# Designing a minibinder against a GntR-type helix-turn-helix protein

The target is an HTH gntR-type domain-containing protein from Actinomycetota.

Target sequence: MVITVDKLSETPLYLQLRAQVIAGIAAGELRPGDPLPSVRSLAEDLGINLHTVNKAYATLRDEGYVIMLGRRGAYVADAPADPAAGMDEAALDEELGRLAVEFKASGGTRAAFVEAALRAASDLPEGA

Starting binder sequence: DRRAELRNLRRRLRYYEDEIEAVEEFIADEEEFLASPDDGASEEELEEARRDIREARRARRRYRREYRAVARAYRRLRRQ

A model of the two together, with the target as the first chain:
């Protein structure tokens, strides 16, 4: 898995890192027990501050995606430490509802929204 | 226009607030490590943590300085 950042984006760097780790997990590229690089190694590779990487890893830990090893990095969690910290169906429904409203207000159609959702789901691997 | 510029300045204020929070959390984590090192922590690891804290404190000073500059610009524009 290759991690990159866009320093020109309005999205905070730590959220960009978080999103890429989550995407790697969803794609099956990162499996339970797989290591992530140390905070320093990743910060040096990306040319960003240590505190940014540390915050990304801490956020992933708090959400149940990783176990932190302090300064030595992190590894992918076997199961969420707190199932409520991850995205359940109620949270999914809420986010989809928000996106649908915003999309429609911007001129999107119901059909286009449904098609976009199907495309997003088809990019995910099947099964557990 | 003036409203767009005010929105941009508020966005920059939030950016620096977020960076200050992140760097403060990092400093606290590193200070905790130094106060109660793991049994296997080497002297090199302790020195590295001290350097990391110094660099983080410098970044925090820079972020605070930038925040104040943006805040001044925001207040000035609001008065117009």
């Amino acid at each position: 898995m290759v991690i990159t950042v866009d320093k020109l984006s309005e999205t905070p760097l730590y959220l960009q890192l978080r999103a890429q780790v989550i995407a790697g997990i969803a794609a099956g590229e990162l499996r339970p027990g797989d290591p992530l690089p140390s905070v320093r190694s990743l910060a040096e590779d990306l040319g960003i501050n240590l505190h940014t990487v540390n915050k990304a890893y801490a956020t992933l830990r708090d959400e149940g995606y990783v176990i932190m090893l302090g300064r030595r990095g992190a590894y992918v969690a076997d199961a969420p430490a707190d199932p409520a910290a991850g995205m359940d169906e109620a949270a999914l429904d809420e986010e989809l509802g928000r996106l649908a409203v915003e999309f429609k207000a911007s001129g999107g159609t119901r059909a286009a929204f449904v098609e976009a959702a199907l495309r997003a789901a088809s990019d995910l691997p099947e099964g557990a | 226009d003036r409203r767009a510029e005010l929105r941009n300045l508020r966005r920059r204020l939030r950016y620096y607030e977020d960076e200050i929070e992140a760097v403060e959390e990092f400093i606290a984590d590193e200070e905790e490590f130094l106060a109660s090192p793991d049994d296997g922590a080497s002297e090199e690891e302790l020195e590295e943590a001290r350097r990391d804290i110094r660099e983080a404190r410098r970044a925090r000073r820079r972020y605070r300085r930038e925040y104040r500059a943006v805040a001044r610009a925001y207040r000035r524009l609001r008065r117009q």

All structures and binding changes here are computed predictions, not measurements.

## Along the binder's first helix

Is the binder mutant R11K/E30K a gain or a loss for binding? A predicted loss against the starting design, our first template. In that design, R11 forms a salt bridge with the target's E10, and E30 forms one with the target's R71. The mutant has no reliable bound structure. Lysine at 30 would face a like charge, a plausible cause, though this pair cannot separate the substitutions.

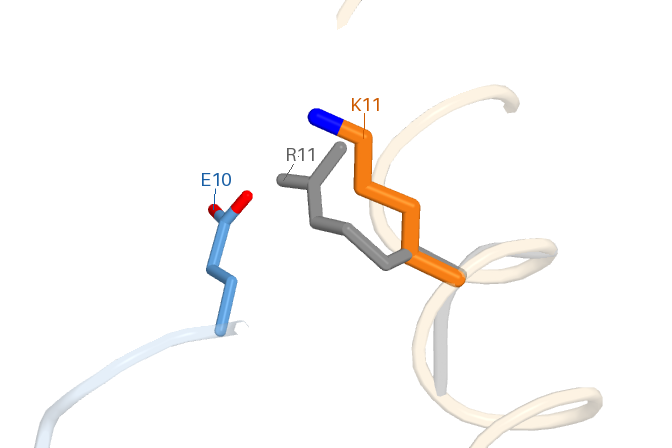
R11K beside the target's E10, overlaid on the earlier pose, with the old side chain gray, the new one orange and target residues blue. Here and below, any dashes link polar atoms that lie close in one sampled model; the discussion ignores those that don't recur across predictions.

Would V23T/F26H bind less well than the template? Yes, less well, by prediction. The binder's V23 rests against the target's H51, while F26 lies against the target's L50, H51 and N54. With both replaced, the model cannot place the binder with confidence. Each substitution makes a hydrophobic contact more polar, so either could be responsible.

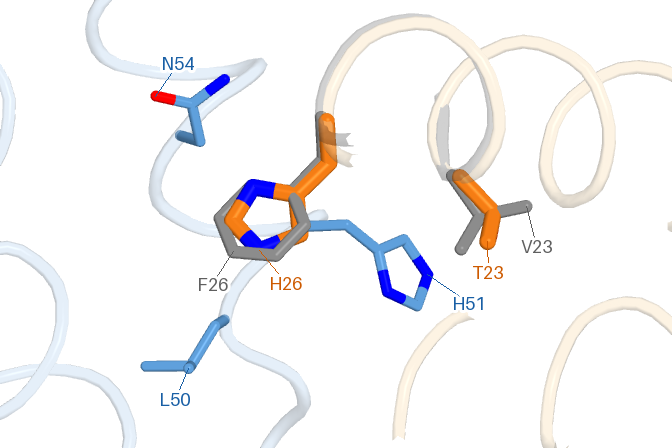
V23T and F26H overlaid on the earlier pose, with the target's L50, H51 and N54.

Does A22S weaken binding? No, predicted binding looks unaffected. Alanine on the first helix touches the target's K55, whereas serine hydrogen-bonds to the target's H51, including its backbone. Meanwhile, the binder's E19 and D29 lose their hydrogen bonds to the target's H51 and N54, respectively. The changes may simply cancel, and the template stays.

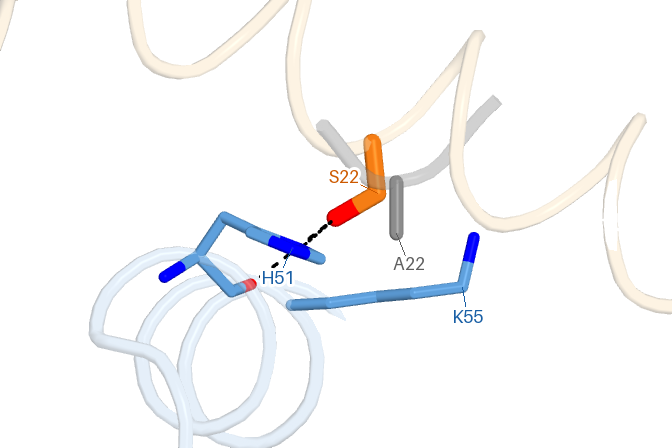
A22S with the target's H51 and K55.

Does A22L/A49E come out as a gain or a loss? The model suggests a loss. The binder's A22 sits against the target's K55, and A49, on the second helix, only grazes the target's R71. The mutant yields no dependable pose. Leucine may fit poorly, or glutamate may disturb its surroundings, but the old contacts do not settle which.

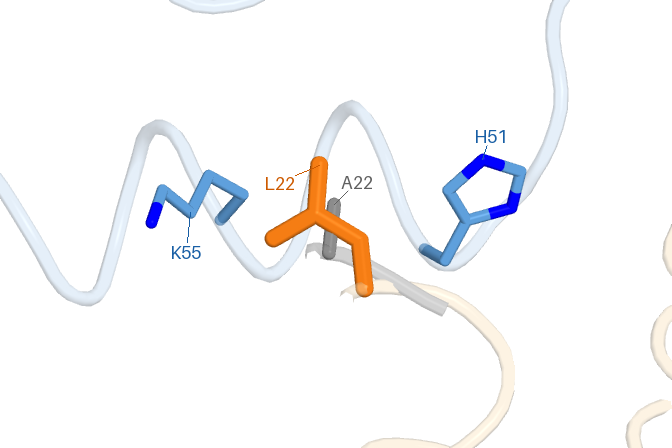
A22L with the target's H51 and K55.

## Along the binder's second helix

Would E48V/D52S hold the target less tightly? Yes, it is expected to. The binder's E48 and D52 each form salt bridges with the target's R40 and R71. Neither valine nor serine carries a charge, and no convincing complex emerges. The arginines seem to favor acidic partners, although the cost cannot be divided between the substitutions.

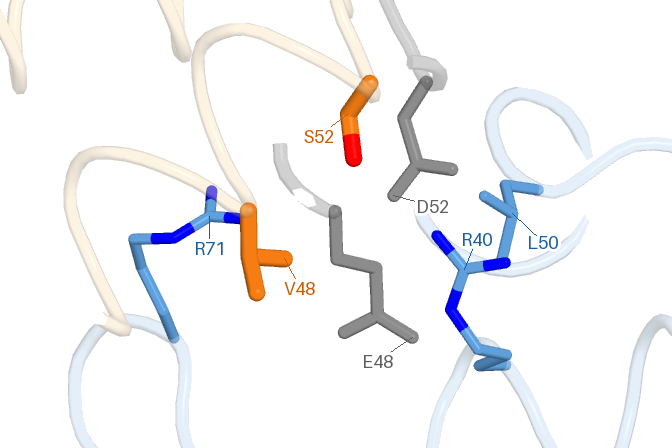
E48V and D52S with the target's R40, L50 and R71.

Does Y63R weaken binding? Yes, the prediction says it does. The binder's tyrosine hydrogen-bonds to the target's N49 and H51 and also leans on that histidine. With arginine, the binding pose becomes uncertain. A flexible, positive side chain probably cannot reproduce the fit of the ring and its hydroxyl.

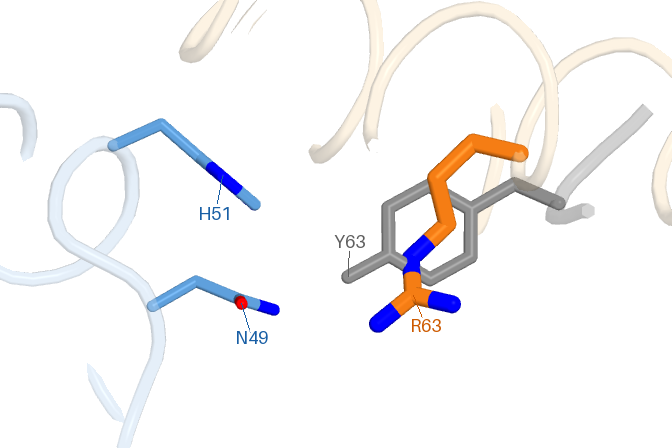
Y63R with the target's N49 and H51.

Is E48W a gain or a loss? A computed loss. The binder's glutamate lies against the target's R40 and R71 and pairs with their charges. Tryptophan can stack on arginine in principle, but this mutant finds no trustworthy pose. The missing charge, the added bulk or both may be to blame.

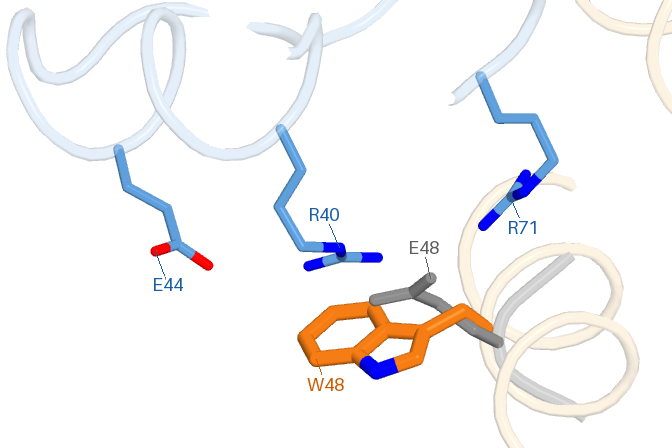
E48W overlaid on the earlier pose, with the target's R40, E44 and R71.

## The target's charged loops and R40

Would R11K alone bind less well than the template? No, it is predicted to bind better. Lysine keeps the salt bridge to the target's E10, though not arginine's close packing there. The binder's E30 now nestles against the target's R71, while E25 loses its salt bridge to the target's K55. These shifts do not clearly explain the gain, but the result points to E30K as the trouble in the first mutant. R11K becomes the template.

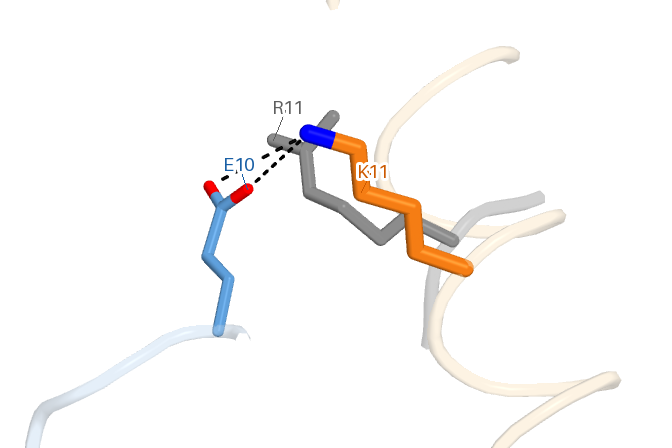
R11K with the target's E10.

Does K11R/F33Y weaken binding? Yes, in the model it does. The binder's K11 pairs with the target's E10, and F33 rests on the target's R71, but the mutant has no well-defined pose. K11R undoes the previous improvement, so the effect of the added hydroxyl at 33 remains unclear.

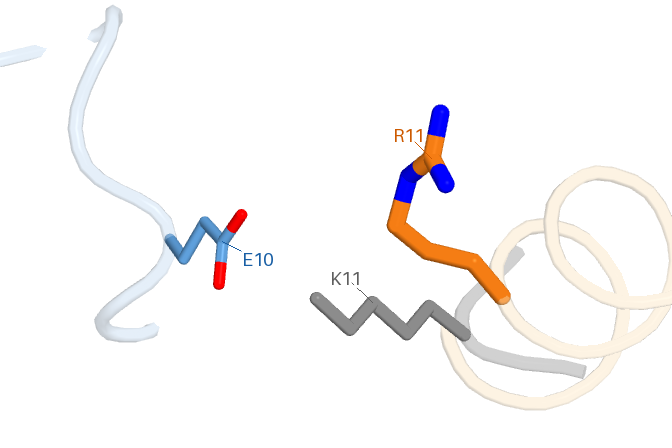
K11R with the target's E10.

Is E48Q a gain or a loss for binding? A loss, as modelled. Glutamine still lies against the target's R40 but gives up glutamate's salt bridges to R40 and R71. The binder's E30 also loses its packing against that R71. Since the two side chains are so alike in shape, charge is probably what matters here, consistent with the valine and tryptophan mutants.

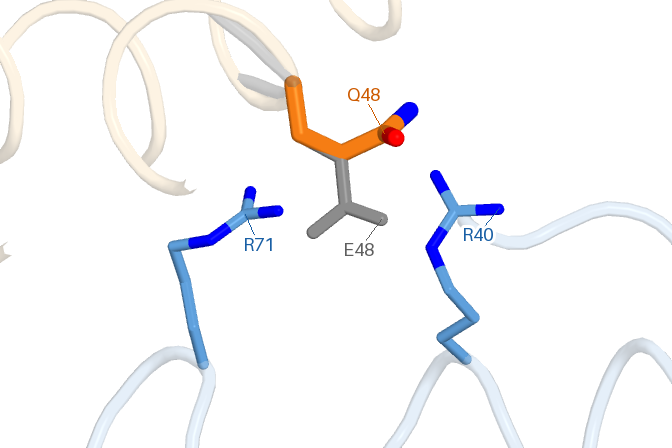
E48Q with the target's R40 and R71.

## Around the target's N49 and H51

Would Y63D bind less well? Yes, weaker binding is predicted. Tyrosine hydrogen-bonds to the target's N49 and H51 and presses against the latter, while aspartate makes no consistent contact with the target. It is probably too short to reach those partners in this pose.

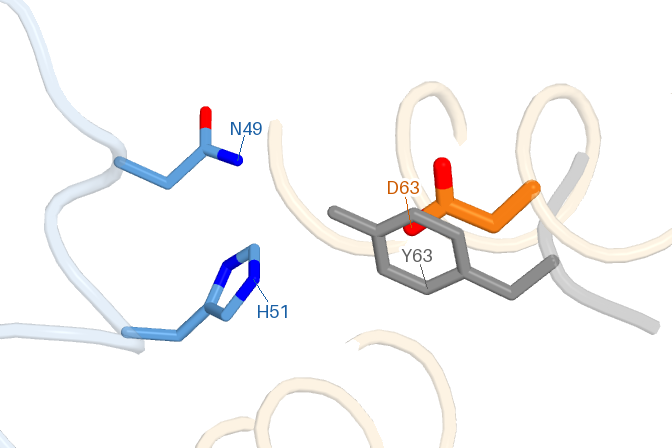
Y63D with the target's N49 and H51.

Does A22I/Y63D weaken binding? No, it greatly strengthens predicted binding. Where alanine touched the target's K55, isoleucine fits against Y14, H51 and K55. The binder shifts, and D63 hydrogen-bonds to the target's N49, without tyrosine's contacts to H51. The binder's Y15 gains packing against the target's K7 and L13, and E19 trades a hydrogen bond with the target's H51 for one with N49. The binder's E48 no longer packs against the target's R40.

Because Y63D alone is a predicted loss on the same template, A22I makes the difference, though it may depend on having aspartate at 63. Its branched side chain appears to fill space that alanine leaves empty. The earlier leucine has a different shape and came with A49E, so it is no clean comparison. Both substitutions join K11 in the template.

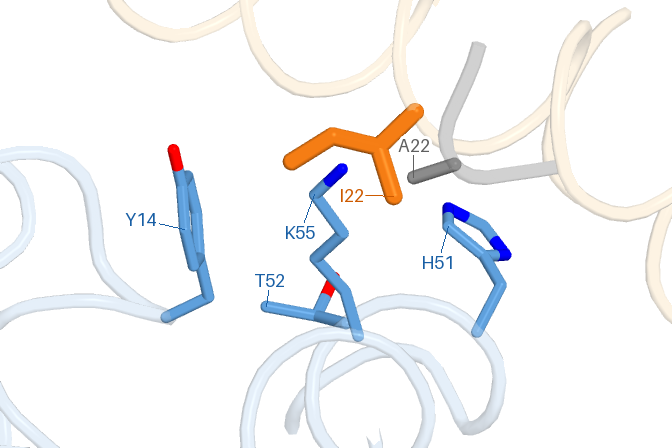
A22I with the target's Y14, H51, T52 and K55.

Is A56F a gain or a loss? A large predicted loss. This alanine on the binder's second helix only brushes the target's H51, and with phenylalanine the model finds no credible pose. Light contact need not mean spare room, and the ring probably crowds the histidine and its neighbors.

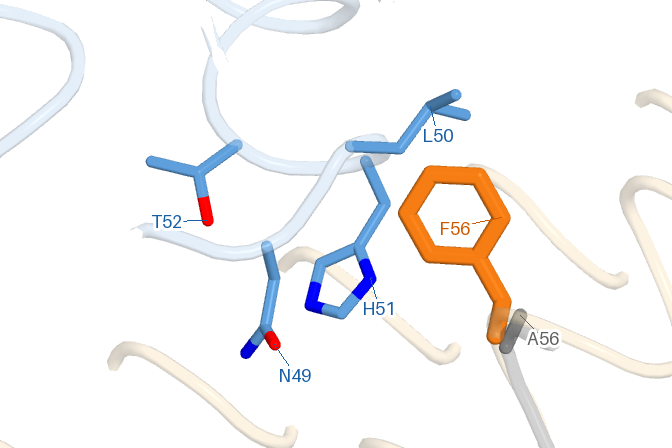
A56F overlaid on the earlier pose, with the target's N49, L50, H51 and T52.

Would E19Y bind less well than the template? Yes, far less well, according to the model. The binder's glutamate hydrogen-bonds to the target's N49 and T52 and sits snugly against the threonine. The tyrosine mutant cannot be placed reliably. Its bulky ring is probably unable to meet this polar spot as a carboxylate does.

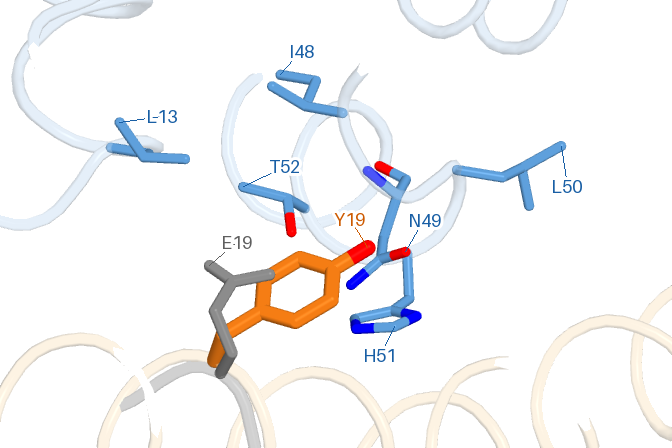
E19Y overlaid on the earlier pose, with the target's L13, I48, N49, L50, H51 and T52.

Does V23A weaken binding? No, it is predicted to strengthen it. Alanine touches the target's H51 just as valine does, while the binder's F26 loses contact with the target's L50. The contacts offer no clear explanation. A smaller side chain may let the histidine sit more comfortably, and alanine also favors helices more than valine does. V23A is carried into the template.

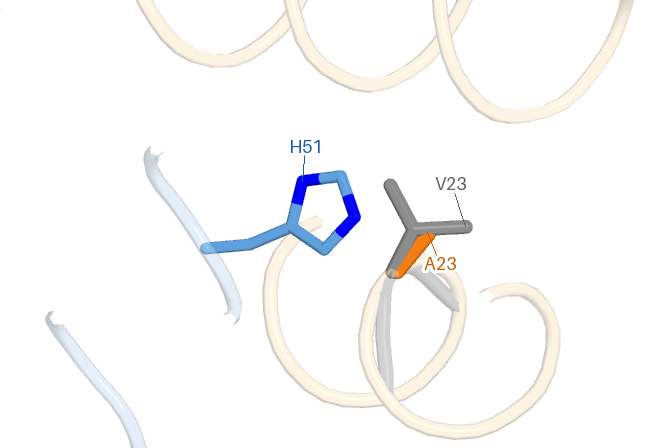
V23A with the target's H51.

## Beside the target's L50 and R72

Is F26V a gain or a loss for binding? A heavy loss, the model suggests. The binder's phenylalanine now spans the target's H51, N54 and R72, and the valine mutant has no dependable bound structure. Valine is hydrophobic too, but probably lacks the reach and flat face to cover this surface.

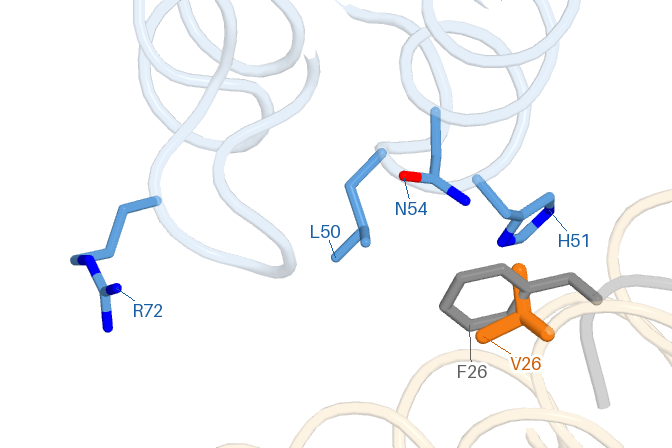
F26V with the target's L50, H51, N54 and R72.

Would D52Y bind less well? Yes, that is the prediction. The binder's aspartate forms salt bridges with the target's R40 and R72 and touches L50. Tyrosine packs against the same residues but cannot pair with a charge. The binder's F26 regains the target's L50, while E45 loses its contact with the target's R71. The added packing apparently does not repay the lost salt bridges, so D52 stays.

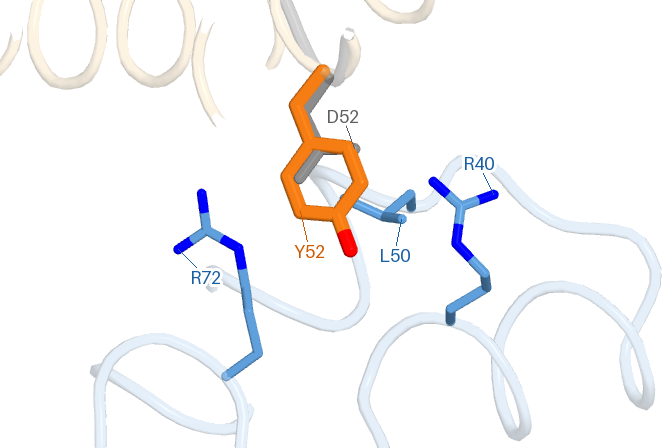
D52Y with the target's R40, L50 and R72.

## What this target wants

The best design carries R11K, A22I, V23A and Y63D. It is predicted to bind far better than the starting design, with a confidently modelled interface.

Final binder sequence: DRRAELRNLRKRLRYYEDEIEIAEEFIADEEEFLASPDDGASEEELEEARRDIREARRARRRDRREYRAVARAYRRLRRQ

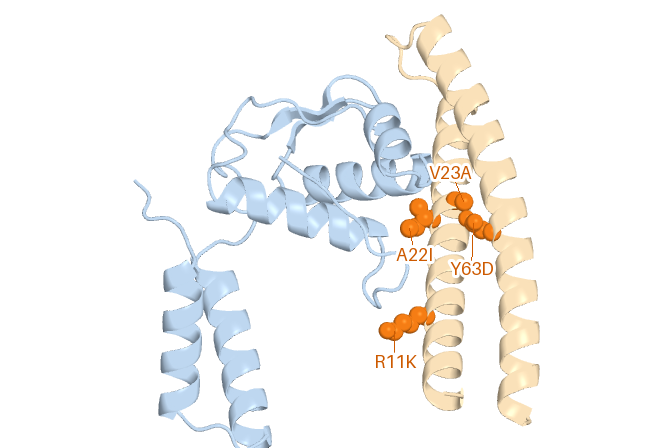
The final complex, with the target pale blue, the binder pale orange and side chains that differ from the start as orange spheres.

The predictions favor a closely fitted hydrophobic patch around the target's H51. On the binder, that means isoleucine at 22, reaching the target's Y14 and K55 as well, a small alanine at 23, and phenylalanine at 26. The binder's Y15 and F33 extend the packing to the target's K7 and L13 on one side and R71 on the other.

Around this patch, the predictions favor acidic side chains. The binder's E30, D52 and E55 pair with the target's cluster of R40, R71 and R72, and the binder's E25 pairs with the target's K55. Glutamate is also preferred at binder position 48, although it was only varied before the pose shifted. The binder's E19 hydrogen-bonds to the target's N49 and T52, with R62 and D63 also reaching N49. Aspartate at 63 is supported only alongside I22, and lysine is favored over arginine at 11, though it makes no clear contact in the final model.

The predictions argue against removing the binder's negative charge at 48 or 52, shrinking the ring at 26, or putting bulky aromatics at 19 or 56.